Q: A phenylalanine sits on a helix of the target, in a site that mixes hydrophobic side chains with lysines and arginines. The target is the protein component of ribonuclease P from Flavobacteriales, and the binder is an 80-residue minibinder.

The target sequence is MSATFGKDEKLKSRKAIERLFTDSRSYSVYPLRIVYRVSEQEKNQFAVSVSKKRFKLAVDRNKMKRRIREAYRLNKTLLDNSPLRYEMMVIYLSKDKNSFLEIEKAMQVILKKLVSVSNAH

The starting binder is DPGLTKEEDKARFLRLFRNFFVRAFGEKDGNALLNQVKAAGKVAKSREDLFNRMKPIFDDYGLEEPAQRRIAAKWWDTFQ

How do they meet?

A: That phenylalanine is target F21, and binder F17, F20 and I71 lie against it. Binder residues 60 to 64 run along a target strand and the loop after it, making backbone hydrogen bonds. All structures and changes in binding here are computed predictions, with nothing measured in a lab. Each variant is compared with the template, meaning the best design so far.

Q: What does R23→D do in the binder's first helix?

A: It is expected to reduce affinity greatly. Arginine hydrogen-bonds to target S24 and the backbone of target F21, and rests against R25. With aspartate, the binder has no reliable predicted placement. A short acidic side chain presumably cannot replace a long hydrogen-bond donor.

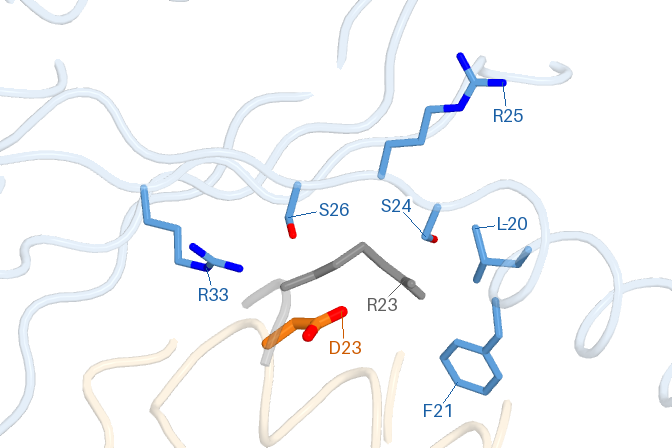
R23→D near target L20, F21, S24, R25, S26 and R33, with the old side chain gray, the new one orange and target residues blue. Each close-up shows one of several predicted models, with close polar atoms joined by dashes; the description keeps to bonds found in a majority of the models.

Q: And A24→V, next door?

A: That is a large predicted loss. Alanine's backbone hydrogen-bonds to target R33, while the valine complex is too uncertain for its contacts to be read. Valine branches close to the backbone, which may crowd this spot or strain the helix.

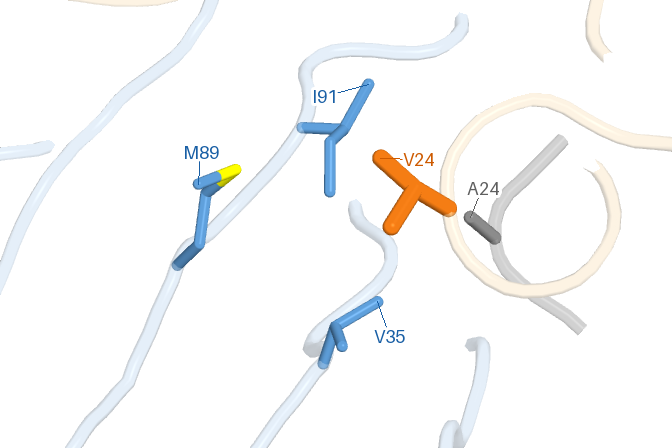
A24→V beside target V35, M89 and I91.

Q: What about D60→N in the third helix?

A: It scores level with the template, which stays. Both residues make a backbone-to-backbone hydrogen bond with target K52, a contact that does not need the side chain's charge.

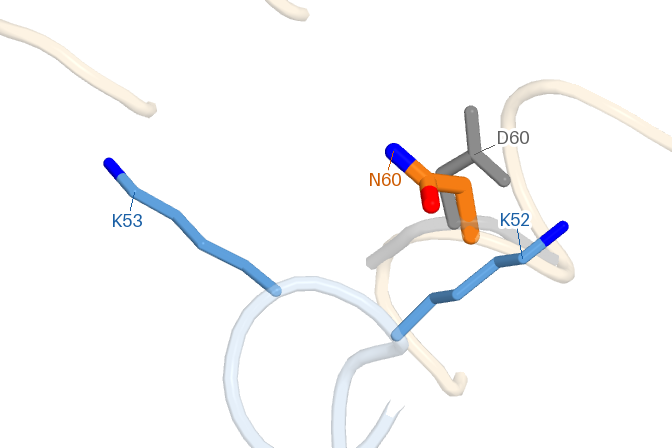
D60→N with target K52 and K53.

Q: How does R70→F fare in the fourth helix?

A: The modelled interface improves greatly, and this variant becomes the template. Arginine lies against target R14 and I17, putting positive charges close together. Phenylalanine keeps those neighbours and also reaches target E18 and F21. Binder K74 gains a salt bridge to E18, though binder R23 loses its bond to the F21 backbone. Relief of repulsion and better hydrophobic packing probably both contribute.

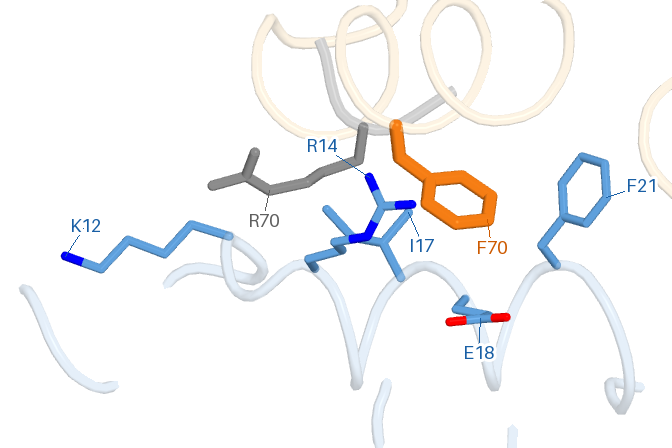
R70→F among target K12, R14, I17, E18 and F21.

Q: What happens with F25→K in the first helix?

A: It scores below the template. Phenylalanine's contact with target I91 gives way to a hydrogen bond from lysine to target S49. Binder Y61 loses its own bond to S49, although new backbone bonds form with target K52 and K53. The polar gains apparently do not repay what is lost.

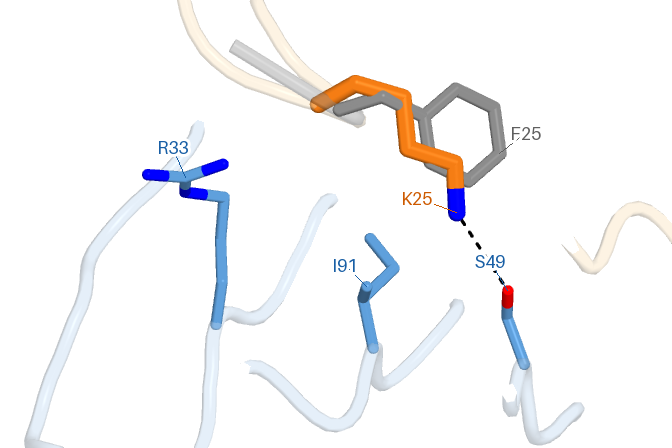
F25→K near target R33, S49 and I91.

Q: And P66→L in the fourth helix?

A: The modelled interface deteriorates. Proline rests on target K12, whereas leucine only grazes target M89. Binder E64 switches its salt bridge from target R69 to K65, and binder F70 leaves target F21. Proline's rigidity may help hold this helix in position.

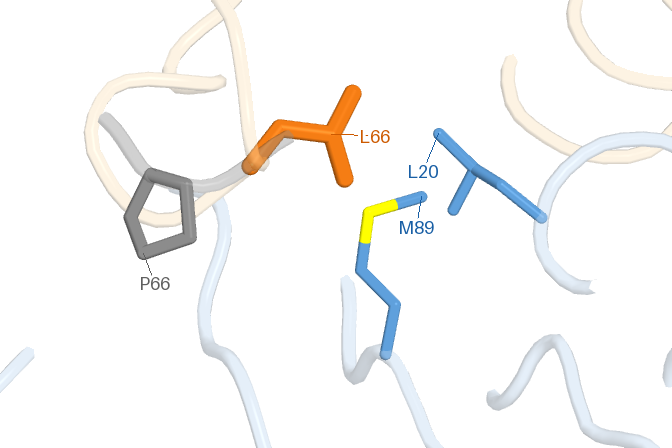
P66→L near target L20 and M89, with the old binder superimposed on the new pose.

Q: What does G62→Q do in the loop before that helix?

A: It brings a predicted loss. Glycine's backbone hydrogen-bonds to target S49. Glutamine instead touches target V50 and R61 and bonds to target N62, while binder L63 comes away from target M89. The loop may need glycine's flexibility to lie properly along the strand.

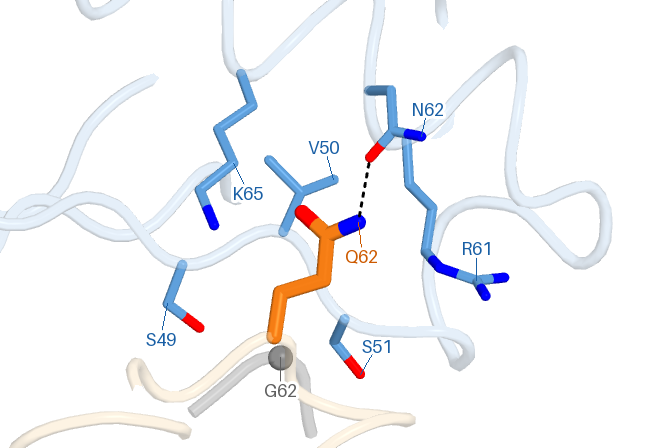
G62→Q with target S49, V50, S51, R61, N62 and K65.

Q: And E64→Q, in the same loop?

A: Predicted affinity is about the same, so the template keeps glutamate. The salt bridge to target R69 is exchanged for a hydrogen bond to the backbone of target V48. That suggests the charge is dispensable when another polar contact is available.

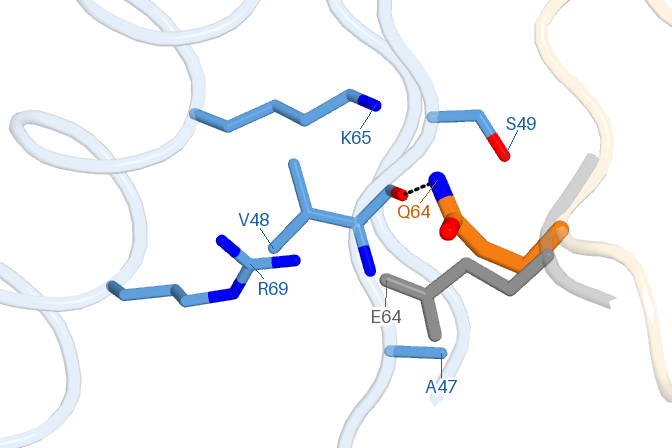
E64→Q near target A47, V48, S49, K65 and R69.

Q: How does G62→N compare with the template?

A: It scores far below. Asparagine touches target V50 and hydrogen-bonds to target K65, in place of glycine's backbone bond to S49. Both amides give up that bond, which points to the value of glycine here, though the contacts do not explain why asparagine costs more.

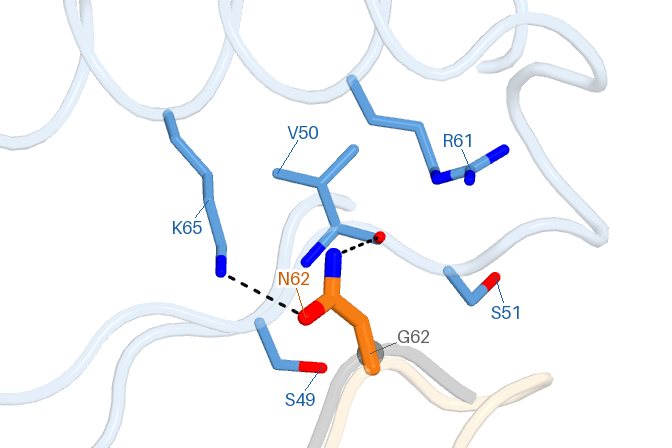
G62→N beside target S49, V50, S51, R61 and K65.

Q: What about F17→S in the first helix?

A: It is expected to enhance affinity, and it joins the template. Phenylalanine presses against target F21, while serine scarcely reaches it. However, binder F13 now meets F21, and binder I71 regains its contact there. A bulky ring at position 17 may keep its neighbours from settling around the target's ring. The gain comes despite binder K74 losing its salt bridge to target E18.

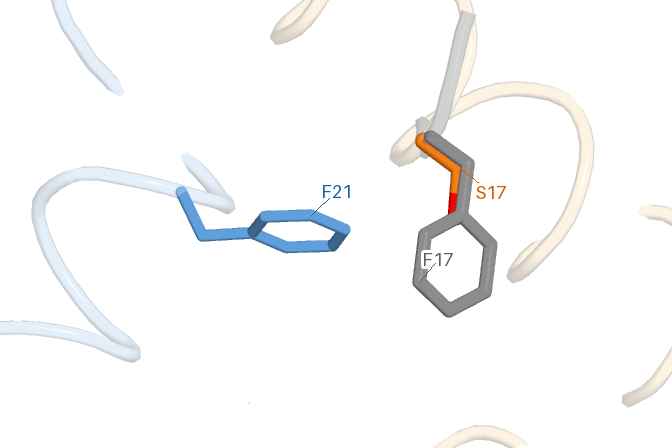
F17→S next to target F21.

Q: What comes of A24→Y?

A: The variant scores below the template. Tyrosine keeps the backbone bond to target R33, spreads over target V35, S49, M89, V90 and I91, and hydrogen-bonds to S49 and the V90 backbone. Meanwhile, binder Y61 loses S49 and binder L63 loses M89, so the ring seems to win its contacts by displacing others. Since the smaller valine also does badly, alanine appears the best fit of those tried.

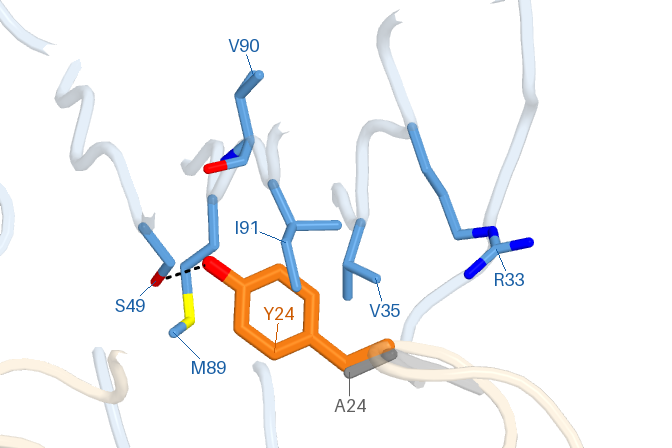
A24→Y among target R33, V35, S49, M89, V90 and I91.

Q: And F70→Y?

A: There is no appreciable predicted change, and phenylalanine stays. Tyrosine covers the same target residues, I17, E18 and F21, and also touches R14, which phenylalanine in the current template does not. The shared aromatic ring seems to be what matters.

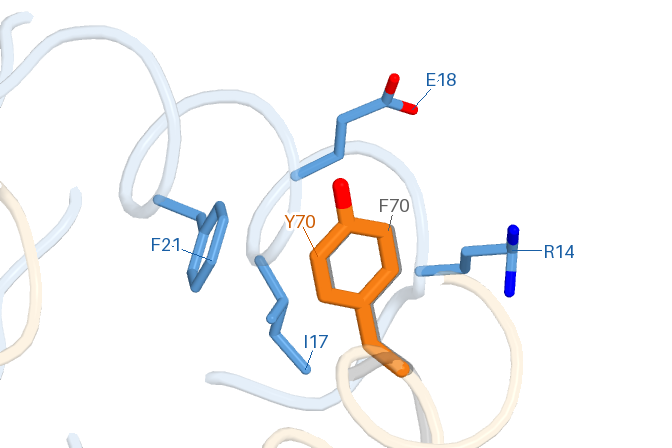
F70→Y with target R14, I17, E18 and F21.

Q: What about F70→I?

A: That edit is expected to reduce affinity. Isoleucine contacts target R14 and I17 but does not reach E18 or F21. Being hydrophobic is apparently not enough, and a broad, flat ring probably spans this helix face better.

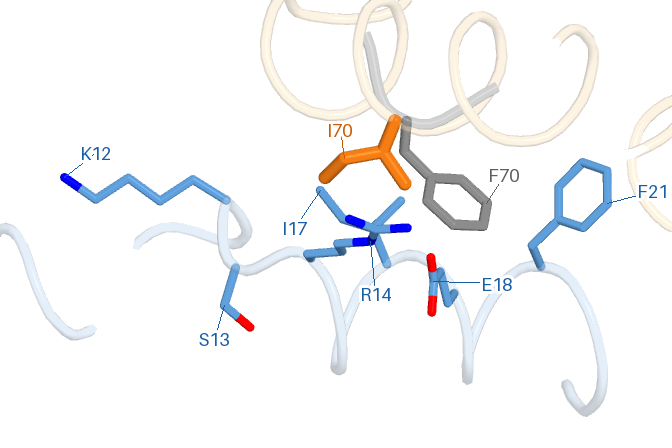
F70→I near target K12, S13, R14, I17, E18 and F21.

Q: How does A73→S fare, a turn further along?

A: It scores about even with the template and is not carried forward. Alanine and serine both just brush target R14, so a small edit at this edge has little to alter.

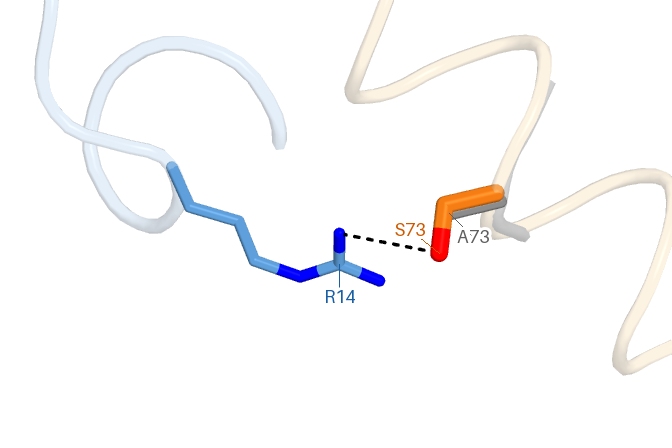
A73→S beside target R14.

Q: What does F20→L do in the first helix?

A: The modelled interface deteriorates sharply. Phenylalanine bridges L20 and F21 on the target helix and M89 on a target strand, while leucine holds only F21. Binder G62 also loses its bond to target S49, and binder L63 parts from M89. The ring likely seats the binder across both parts of the site.

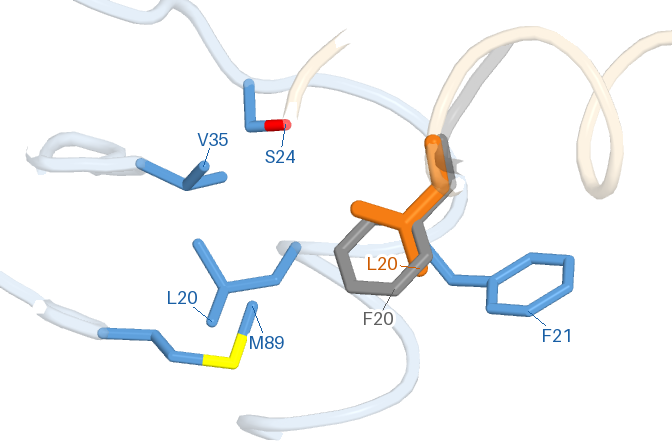
F20→L among target L20, F21, S24, V35 and M89.

Q: And F70→G?

A: A large predicted loss follows. The packing against target I17, E18 and F21 disappears, leaving faint contact with R14. Binder D77 gains a salt bridge to target R14, but binder R47 brings a like charge near it. Glycine removes the side chain altogether and may also loosen the helix.

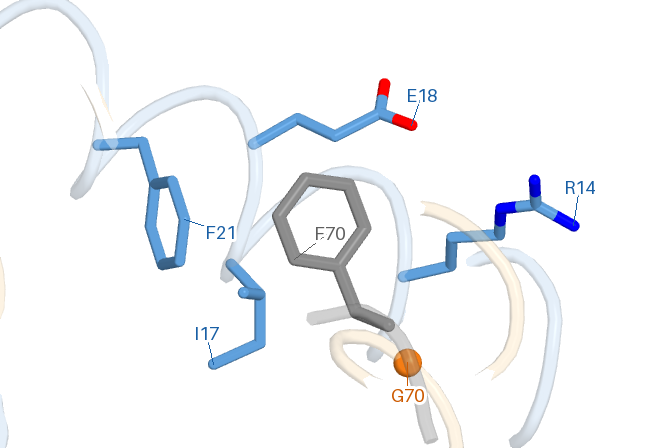
F70→G with target R14, I17, E18 and F21.

Q: What happens with F13→L in the first helix?

A: It scores above the template and replaces it. Leucine keeps phenylalanine's contact with target F21, and binder L16 and S17 now close against that ring too. Binder D29 also forms a salt bridge with target K53. As at position 17, a smaller side chain may let the helix sit more snugly.

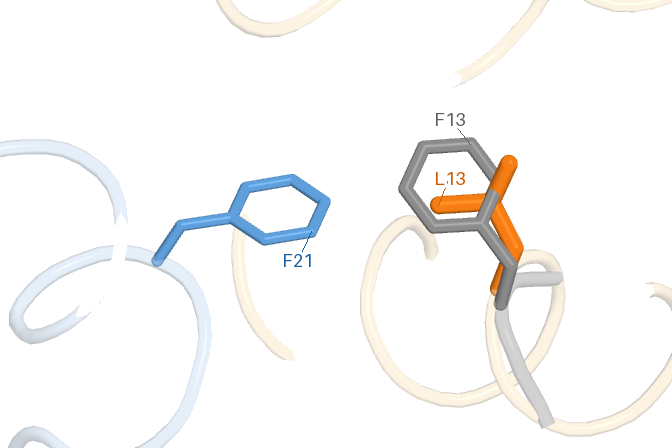
F13→L next to target F21.

Q: And I71→R in the fourth helix?

A: It is expected to reduce affinity greatly. Arginine still touches target F21, as isoleucine does, and adds a salt bridge to target E18. Yet binder L13 and L16 lose target F21, and L16 also loses target T22, while the binder's own F21 moves into contact. A long, charged side chain seems to disrupt the hydrophobic cluster at a cost the salt bridge cannot cover.

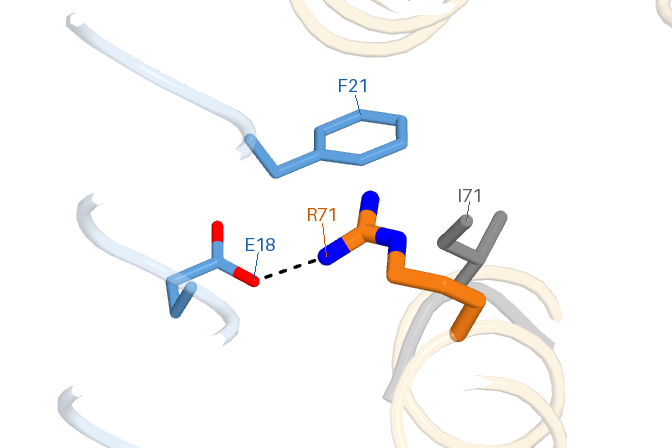
I71→R beside target E18 and F21.

Q: Which design ranks highest overall?

A: The one carrying R70→F, F17→S and F13→L. It scores far above the starting binder, and its interface is predicted with confidence.

Its sequence is DPGLTKEEDKARLLRLSRNFFVRAFGEKDGNALLNQVKAAGKVAKSREDLFNRMKPIFDDYGLEEPAQRFIAAKWWDTFQ

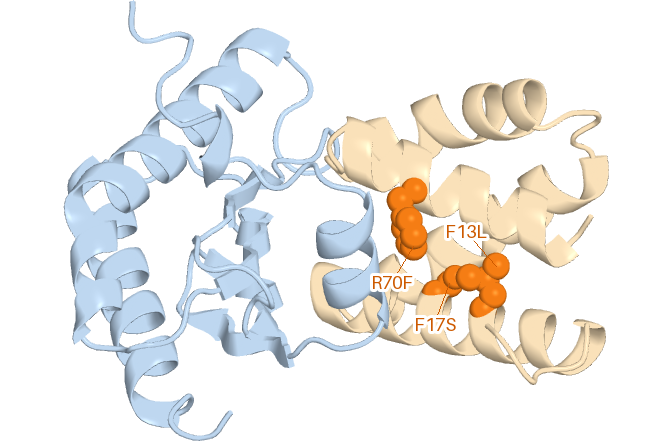
The whole final complex, with the target pale blue, the binder pale orange and the side chains that differ from the start as orange spheres.

Q: So what does this target want from a binder?

A: The predictions favor a close-fitting, mostly hydrophobic surround for target F21. Binder position 20 does better with phenylalanine than leucine, reaching across to target M89. Position 70 suits an aromatic ring, either phenylalanine or tyrosine, over target I17, E18 and F21. Binder L13, L16 and I71 complete the cluster, with a small serine at 17. Extra bulk is no automatic benefit, since phenylalanine at 13 or 17 scores below these smaller residues.

Around that core, the predictions favor binder R23 for its hydrogen bonds to target S24, alanine at 24, and phenylalanine at 25 against target I91. Binder G62 keeps the loop's backbone bonded to target S49, and proline is preferred to leucine at 66. Positions 60, 64 and 73 tolerate the conservative edits tried.

They disfavor arginine at 70 or 71, an acid at 23, lysine at 25, and larger side chains at 24 or 62. On this modelled surface, a new hydrogen bond or salt bridge tends not to pay when it displaces hydrophobic packing or the backbone bonds along the target strand.